# Designing an antibody Fv against a nuclear transport factor 2 family protein

Target, from Pseudomonadota: MDLVEQAKGYYRAYERHDRGFMEENLRPDFTFTSPFDDHIDRDAWWKRCWPKEPLHQKFDFVTVMQDGARVFVAYECTMHIPNATHPDAHFRNAELLTFEDGKLKSVEVFFGDPPRGLTRHEFAVQSGAA

Starting Fv: VH: DVQLQESGPSLVKPSQTLSLTCSVTGDSLSLYPISWIRKFPGNRLEYMGYVSYSGNTNYNPSLKSRISITRDTSKNQYYLDLNSVTTEDTATYYCANLFLNYWGQGTLVTVSA VL: DIVLTQSPATLSVTPGNSVSLSCRASQSVGLFLHWYQQKSHESPRLLIKAAKELQSGIPSRFSGSGSGTDFTLSINSVETEDFGMYFCQQDFEFPYTFGGGTKLEIK

Folding the sequences together gives this model.
Amino acid sequence: MDLVEQAKGYYRAYERHDRGFMEENLRPDFTFTSPFDDHIDRDAWWKRCWPKEPLHQKFDFVTVMQDGARVFVAYECTMHIPNATHPDAHFRNAELLTFEDGKLKSVEVFFGDPPRGLTRHEFAVQSGAA
Amino acid sequence: DVQLQESGPSLVKPSQTLSLTCSVTGDSLSLYPISWIRKFPGNRLEYMGYVSYSGNTNYNPSLKSRISITRDTSKNQYYLDLNSVTTEDTATYYCANLFLNYWGQGTLVTVSA
Amino acid sequence: DIVLTQSPATLSVTPGNSVSLSCRASQSVGLFLHWYQQKSHESPRLLIKAAKELQSGIPSRFSGSGSGTDFTLSINSVETEDFGMYFCQQDFEFPYTFGGGTKLEIK
């Protein structure tokens, strides 16, 4: 399986609110790490990181590079957060995706600058990532 | 405040290249990706494509061999080139952000001999 | 390409009456169907995002509903400022597409 295309599929699932893709492609022992979350498990990730309602967001990839079982992704994201003080956000992150047995084992997030007009903390709260 | 403004020729001859500029005032980072849309006589709208902050482009397949969207970030300007135009390319051209909630005023381009 | 079919093409209404405008997609777009108003010599204006989210500055007499393939824009008690063209637009799948429009005109 082409891990670059699988990595892109993870972001397309966010765009489409495709829960079924995540259920089929995240390992049971999946972990998620960011500056705010230290190896949270799959259940915690569903509660903290997966939007309860479809979120209008689009990912544009700067680069997607495979190194063995890992894929490094740098992207731009355009996101609309209803009822936020600054509801339209544009930001960039890099993420490291690790695969095992053709499924996503882990994601680690490296934050770029927060969207214009927001502190890191404000964006985390408004987007549900804190 | 952020504003978008289209500029370029109002008349282009068939077979030529239609070239338009979108000038952005204010914080353009809030508007990326920058999109081009056109409205034909008869009120039909067509999404043409966009350019991202990193310079990546995505084009409507109906235009792929003819369209180029580029940018000069030092001038805060974004360019549409449409090659080999025909009278069917007569339209009002708009630039906008990706989610299409910020639009320029539009510029009418007539393709005529 | 996802085709958006708007009906009716023209809707004549007396101010004060309520109307509904239809947009049907050729395949599901989830909730990613948006409604725009365009008056003569103006740029399009976003009214409703994601089927139902009323945008800031848009009168509450506008509302949206639907999901998947069938969507409705409703205007309660139409005012004279509401006449013009109405378009639906999807950005679920590239290329993004617009409906053919509904012209709302005075009866």
């Amino acid at each position: 399986m082409d891990l670059v295309e699988q990595a892109k599929g993870y972001y397309r699932a966010y765009e489409r609110h495709d829960r079924g893709f995540m259920e089929e492609n995240l390992r049971p022992d999946f972990t998620f790490t960011s500056p705010f979350d230290d190896h949270i498990d799959r259940d915690a990730w569903w509660k903290r990181c997966w939007p309860k309602e479809p979120l209008h967001q689009k990912f544009d990839f700067v680069t997607v590079m495979q190194d063995g079982a890992r894929v490094f992704v740098a992207y731009e994201c355009t996101m609309h957060i209803p009822n936020a003080t600054h509801p339209d956000a544009h930001f960039r992150n890099a993420e490291l995706l690790t695969f095992e047995d053709g499924k996503l084992k882990s994601v680690e997030v490296f934050f770029g600058d927060p969207p214009r007009g927001l502190t890191r903390h404000e964006f985390a709260v408004q987007s549900g990532a804190a | 405040d952020v504003q978008l403004q289209e500029s370029g020729p109002s008349l282009v001859k068939p077979s030529q290249t239609l070239s338009l500029t979108c000038s952005v005032t204010g914080d353009s980072l809030s508007l990326y990706p920058i999109s081009w849309i056109r409205k034909f006589p008869g009120n039909r709208l067509e999404y043409m494509g966009y350019v991202s902050y990193s310079g990546n482009t995505n084009y409507n397949p109906s235009l792929k061999s003819r369209i180029s969207i580029t940018r000069d970030t030092s001038k805060n300007q974004y360019y549409l080139d449409l090659n080999s135009v025909t009278t069917e390319d007569t339209a009002t051209y708009y630039c906008a952000n990706l989610f299409l909630n910020y639009w320029g005023q539009g510029t009418l381009v007539t393709v005529s001999a | 390409d996802i085709v958006l079919t708007q009906s009716p093409a023209t809707l004549s209404v007396t101010p004060g009456n309520s109307v509904s405008l239809s947009c049907r997609a050729s395949q599901s777009v989830g909730l990613f169907l948006h409604w725009y108003q365009q008056k003569s010599h103006e740029s399009p204006r976003l009214l409703i995002k994601a089927a139902k989210e009323l945008q800031s500055g848009i009168p509450s007499r506008f509302s949206g509903s639907g999901s998947g393939t069938d969507f409705t824009l409703s205007i309660n008690s139409v005012e004279t400022e509401d006449f013009g063209m109405y378009f639906c637009q999807q950005d679920f799948e590239f290329p993004y597409t617009f409906g053919g429009g509904t012209k709302l005109e005075i009866k």

Numbering is sequential along each chain. Binder residues carry VH or VL, and residues without a prefix belong to the target.

The site is mostly strands and their flanking loops. At the start, CDR-H2 hydrogen-bonds to the acidic D60 and E76, while CDR-H3 lies across H56, K58, T78 and H80. CDR-H1 reaches H90 and R116, and VL meets R16, H56 and H80. All structures and binding outcomes here come from computation, not experiment.

## Mutant 1

Q: Is VH Y53P/N56I predicted to bind more strongly, more weakly or no differently?

A: More strongly. VH I56 gives up hydrogen bonds to D60 and the F61 backbone to rest against D60 and V62. VH P53 keeps H90 but leaves E76 and R92. Covering the nonpolar V62 and stiffening the loop may outweigh the lost bonds. Both substitutions enter the working design.

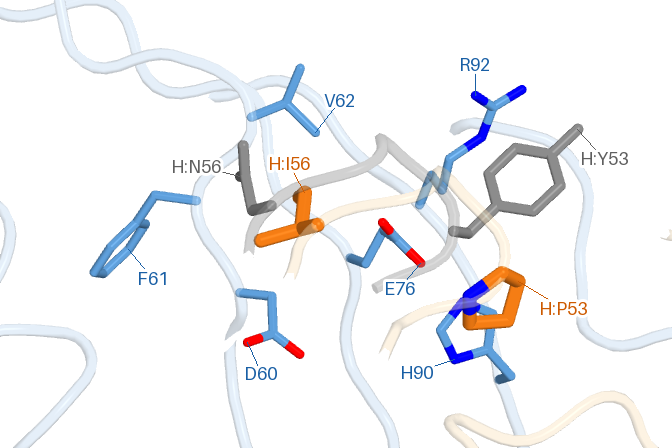
VH Y53P/N56I near D60, V62, E76 and H90, with old side chains gray, new ones orange and target residues blue. These views use one predicted model apiece and draw its polar contacts as dashes; the text counts only contacts that most of the models share.

## Mutant 2

Q: Does VH Y50R/F99L/Y102P compromise predicted binding?

A: Yes, it does. VH R50 turns a hydrogen bond with D60 into a salt bridge, but VH L99 loses the phenylalanine's reach to Q57, K58 and M79, and VH P102 drops a faint contact with D88. The charge pair may not repay the thinner coverage.

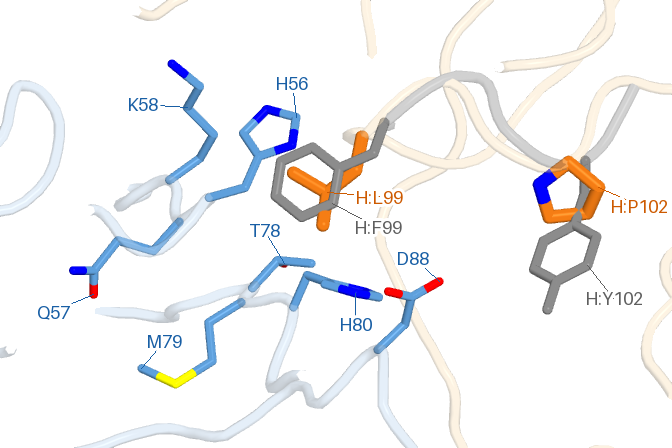
VH F99L/Y102P with H56, K58, T78, H80 and D88.

## Mutant 3

Q: Would VH S52Y/L98T with VL Y96W be expected to bind less well than the working design?

A: Yes, less well. VH Y52 spreads over D60, E76, T78 and H90, but hydrogen-bonds to D60 instead of E76, and VH S54 loses its backbone bond to E76. VH T98 leaves K58 and only grazes T78, while VL W96 settles against K58. Crowding in CDR-H2 and a shorter side chain in CDR-H3 are both plausible costs.

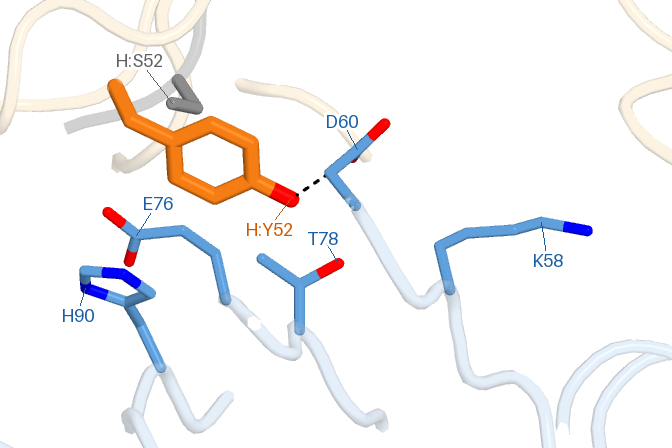
VH S52Y with D60, E76, T78 and H90.

## Mutant 4

Q: True or false: with VH S52T/S54G, the Fv is predicted to bind less well than the working design?

A: False; it is predicted to bind better. VH T52 keeps the hydrogen bond to E76 and adds contact with D60. VH G54 sheds the serine's side-chain bond to E76 but retains the backbone one. VH I56 now touches E76 and VH Y50 bonds to K58, suggesting a closer fit of the loop. Both substitutions carry forward.

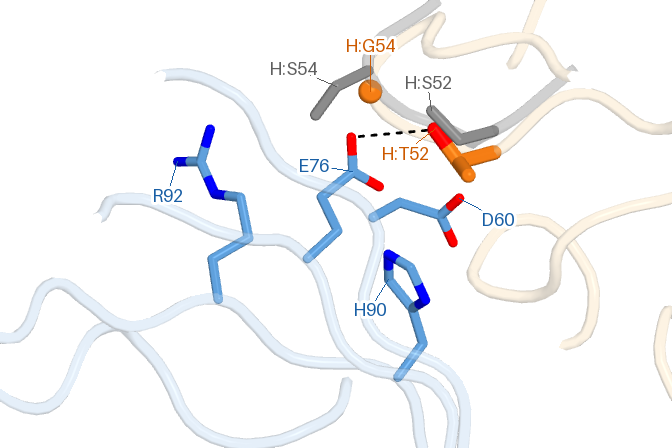
VH S52T/S54G beside D60 and E76.

## Mutant 5

Q: Does VH L29I/N101Y with VL A50N undermine the working design's predicted binding?

A: No, it keeps pace. VH Y101 trades a glancing touch of D88 for contact with H80, and VH position 29 stays off the target. VL N50 bonds to H56 as VL K49 lets go, and VH Y102 replaces VH N97 at D88. These exchanges seem to cancel, and the working design stands.

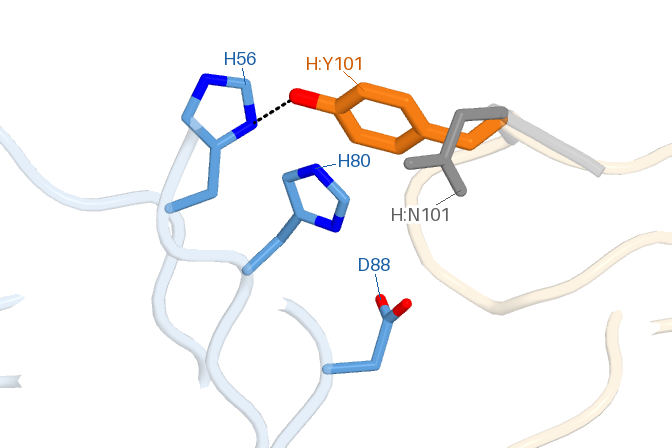
VH N101Y with H56, H80 and D88.

## Mutant 6

Q: Which bin fits the prediction for VH L29I with VL F92Y: stronger binder, weaker binder or no change?

A: No change. VL Y92 lies against R16 as the phenylalanine did, adding a backbone hydrogen bond that needs no tyrosine hydroxyl. VH I29 merely brushes R116 and G117. Neither is adopted here.

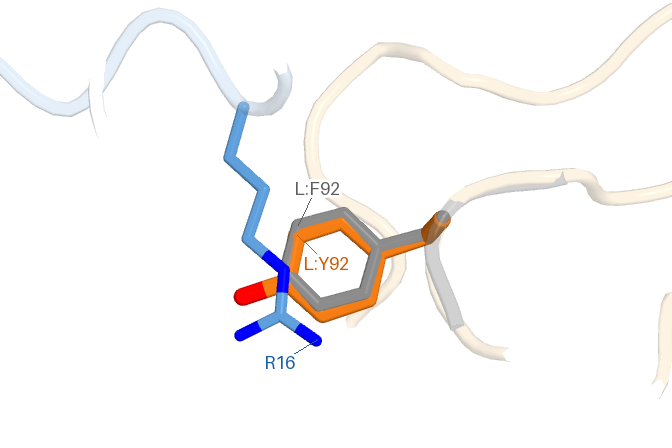
VL F92Y beside R16.

## Mutant 7

Q: Is binding predicted to suffer with VH N97T and VL D91L?

A: Yes, severely. In the working design, VH N97 hydrogen-bonds to D88 and VL D91 to H56. Leucine cannot make such a side-chain bond, and threonine has a shorter reach than asparagine. The mutant cannot be placed reliably, so its contacts offer no explanation.

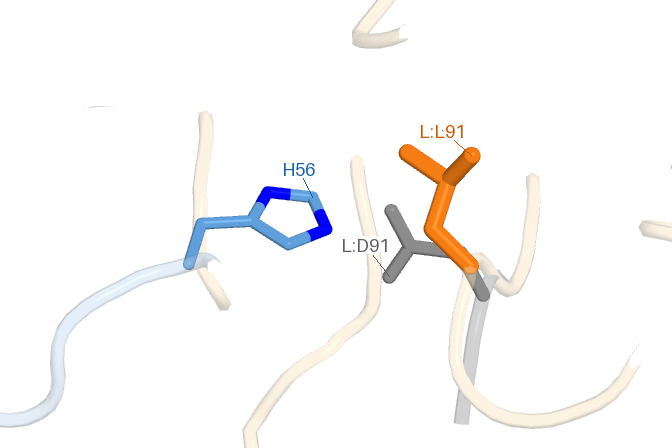
VL D91L beside H56.

## Mutant 8

Q: Would VH S28E/P53Y with VL D91L/Y96D be expected to bind less well than the working design?

A: Yes, far less well. VL L91 loses H56, while VH E28 and VL D96 lose faint contacts with R116 and K58 despite their complementary charge. VH Y53 only skims H90, where proline sits firmly. VL D91L has now featured in both steep drops, making it a suspect, though never tested alone.

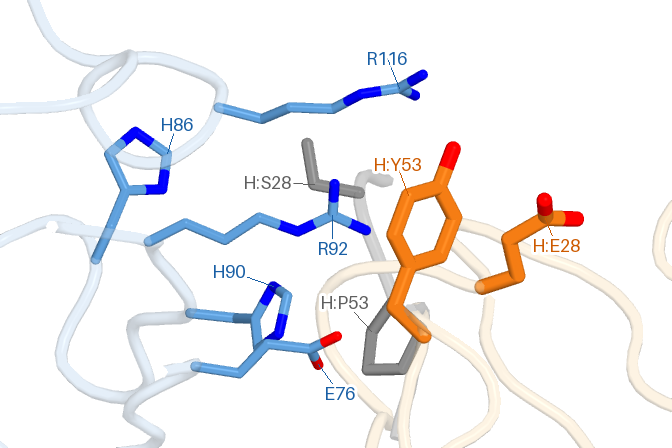
VH S28E/P53Y with E76, H90, R92 and R116.

## Mutant 9

Q: True or false: VH T52R/L98Y with VL F32A lowers predicted binding?

A: True, by a large margin. VH R52 forms a salt bridge with D60 and bonds to T78 and the K58 backbone, but forfeits threonine's bond to E76. VH Y98 touches K58 and T78 just as leucine does, and VL A32 loses R16. Added bulk may disturb the central fit, since the VH Y50 bond to K58 also disappears.

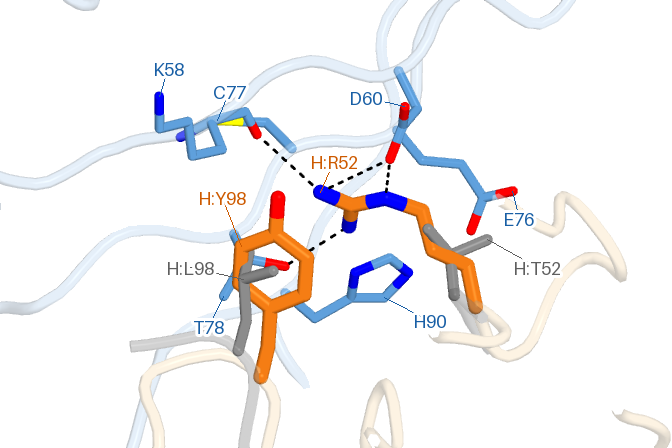
VH T52R/L98Y with K58, D60, E76 and T78.

## Mutant 10

Q: Does VH L29I/P33A/N101Y with VL F32L undermine the working design's predicted binding?

A: No, it builds on it. VH Y101 meets H80, VL L32 preserves the R16 contact, and VH A33 withdraws from H90 and mostly from T78. VH I29 remains off the target. Elsewhere, VH D27 pairs with R116 and VH Y102 takes over D88, while VL K49 and VL D91 lose their bonds to H56.

Mutant 5 shares VH L29I/N101Y without a gain, hinting that the smaller side chains at VH 33 and VL 32 help, though the contacts do not show how. All four substitutions are kept.

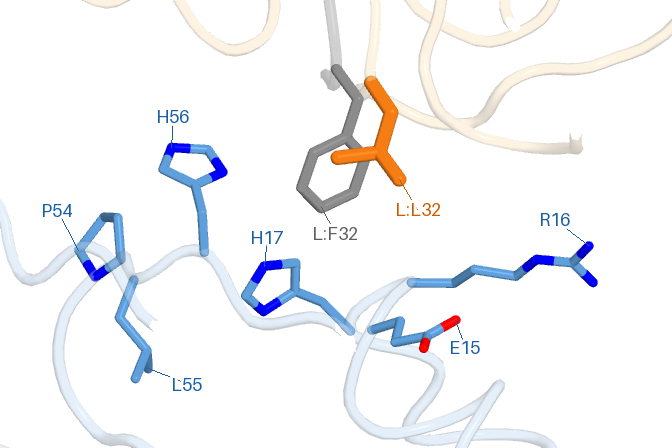
VL F32L near R16, H17, P54 and H56.

## Mutant 11

Q: Is VH Y32D/G54A/I56M/F99L predicted to be a stronger binder, a weaker binder or unchanged?

A: A weaker binder. VH D32 replaces a ring resting against D88 with a like charge, which probably repels it. VH M56 keeps V62 but leaves D60 and E76, and VH L99 loses Q57. VH A54 retains the backbone bond to E76 and adds contact there, making it a less likely culprit.

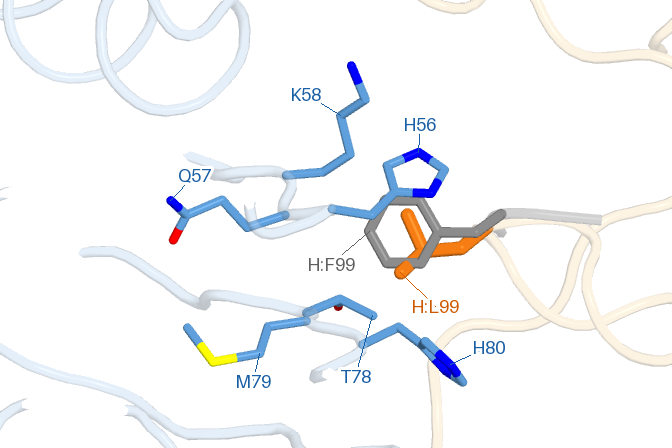
VH F99L with H56, Q57, K58, T78, M79 and H80.

## Mutant 12

Q: Does VH Y101F with VL F92R/E93Y compromise predicted binding?

A: Yes, greatly, and no dependable pose emerges. In the working design, VH Y101 touches H80, VL F92 lies against R16 and VL E93 grazes it. VH F101 removes only a hydroxyl, whereas the VL pair adds a positive charge and removes a negative one near R16. Repulsion is plausible but unconfirmed.

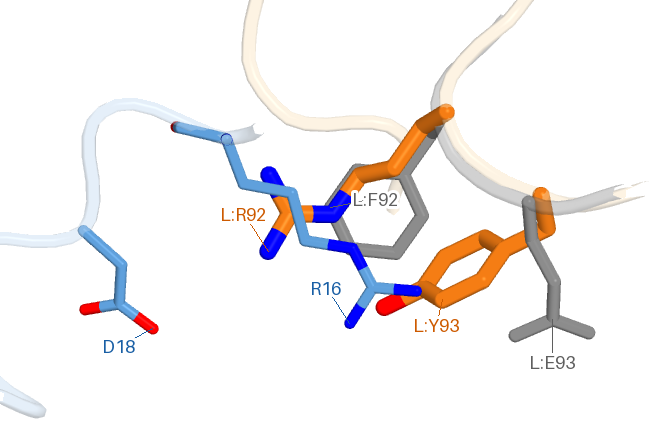
VL F92R/E93Y near R16 and D18, laid onto the earlier design's pose.

## Mutant 13

Q: Would VH P53I with VL F92Y be expected to bind less well than the working design?

A: No, about as well. VH I53 takes over proline's contact with H90, and VL Y92 reproduces phenylalanine's contacts with R16. Both exchanges appear tolerated, and the working design stays.

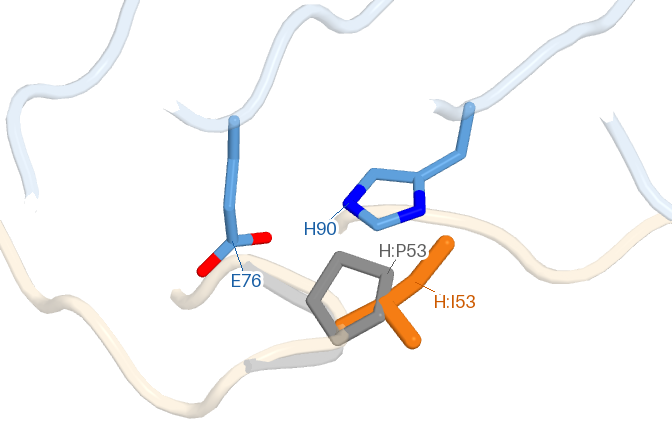
VH P53I with E76 and H90.

## Mutant 14

Q: True or false: with VH T52S/P53F/Y101S and VL L32Y, predicted binding falls below the working design's?

A: True. VH S101 loses H80, and VH Y32 and VH Y102 lose contacts with D88. Those losses may outweigh the additions: VH F53 extends to R92, and VL Y32 bonds to the backbones of E15 and L55. VH S52 keeps threonine's contacts.

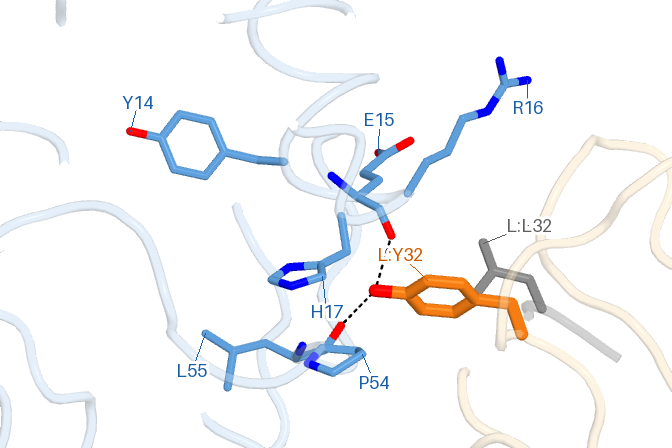
VL L32Y with E15, R16 and L55.

## Mutant 15

Q: Does VH Y50F/I56P with VL E93N/Y96K undermine the working design's predicted binding?

A: Yes, drastically, and the mutant's placement is too uncertain to read. VH F50 lacks the hydroxyl that bonds to K58 and D60, and VH P56 could distort the stretch covering V62. VL K96 may bring a like charge near K58, while VL N93 removes an acid near R16. Any of these could contribute.

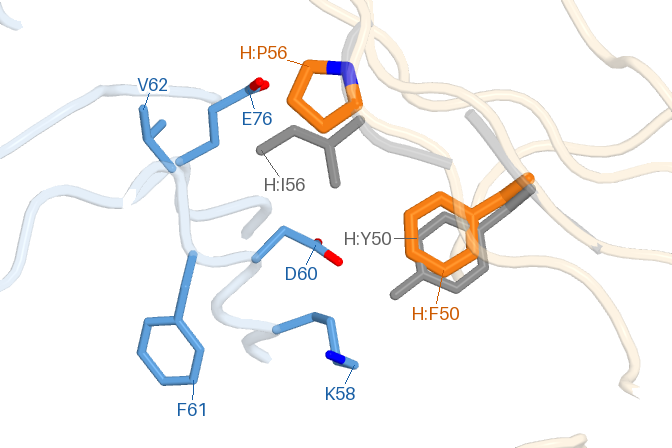
VH Y50F/I56P near K58, D60, V62 and E76, laid onto the earlier design's pose.

## Mutant 16

Q: Where does the prediction put VL H34Y/A50N/F92Y: stronger, weaker or no change?

A: Stronger. VL Y34 rests against H56 and hydrogen-bonds to it, where histidine makes no lasting contact. VL N50 shifts from grazing H56 to grazing H17 and P54, and VL Y92 maintains the R16 contacts. VH I29 also reaches H86 and R116, though the VH D27 salt bridge goes. The other two substitutions appear in earlier ties, so VL H34Y is the likeliest contributor, but it is not isolated. All three carry forward.

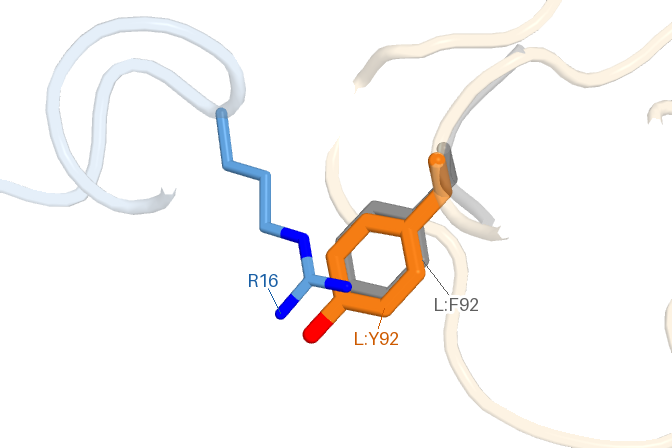
VL F92Y beside R16.

## Mutant 17

Q: Is predicted binding compromised by VH I29Y/T52Q with VL Y92Q?

A: Yes, it weakens. VH Q52 bonds to D60, T78 and the K58 backbone, but no longer to E76. VH Y50 loses its bond to K58 and VH L98 leaves T78, again suggesting crowding at VH 52. VH Y29 keeps H86 but trades R116 for G117, and VL Q92 retains the R16 contacts.

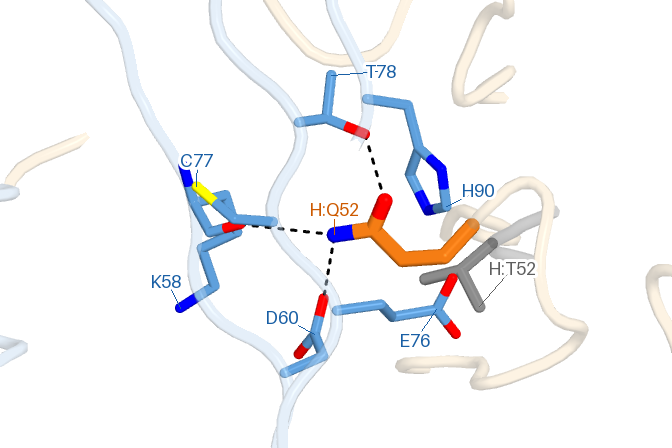
VH T52Q with K58, D60, E76 and T78.

## What the target wants

The best design is mutant 16: VH: DVQLQESGPSLVKPSQTLSLTCSVTGDSISLYAISWIRKFPGNRLEYMGYVTPGGITNYNPSLKSRISITRDTSKNQYYLDLNSVTTEDTATYYCANLFLYYWGQGTLVTVSA VL: DIVLTQSPATLSVTPGNSVSLSCRASQSVGLLLYWYQQKSHESPRLLIKNAKELQSGIPSRFSGSGSGTDFTLSINSVETEDFGMYFCQQDYEFPYTFGGGTKLEIK

It carries VH L29I/P33A/S52T/Y53P/S54G/N56I/N101Y and VL F32L/H34Y/A50N/F92Y. It is predicted to bind far better than the start, with a confidently modelled interface.

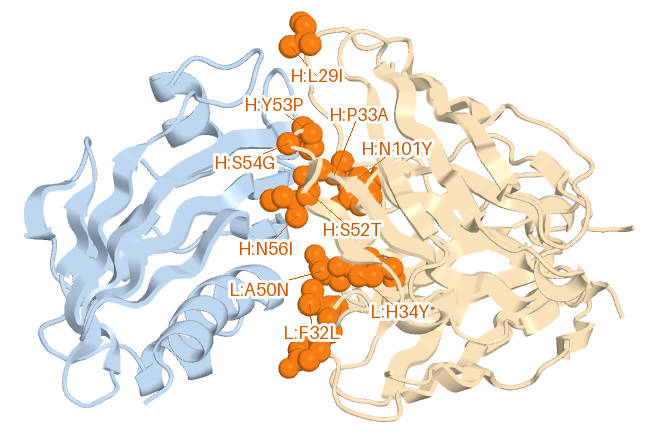
The final complex, target pale blue and binder pale orange, with side chains that differ from the start as orange spheres.

Around D60 and E76, the predictions favor a compact CDR-H2: tyrosine at VH 50, a small hydroxyl-bearing residue at VH 52, proline or isoleucine at VH 53 against H90, glycine at VH 54, and isoleucine at VH 56 over V62.

Across H56, K58, T78 and H80, they favor VH L98 and the broad ring of VH F99, with VH Y101, VL Y34 and VL D91 all hydrogen-bonding to H56. At the edges, VH Y32 and VH Y102 hold D88, and VH I29 and VH L31 meet R116. R16 takes leucine at VL 32 and an uncharged ring at VL 92.

They disfavor long or bulky side chains at VH 52, even ones that add hydrogen bonds or a salt bridge, along with leucine at VH 99 or VL 91 and like charges beside D88, R16 or K58. Since every mutant combines substitutions, each of these preferences remains an inference.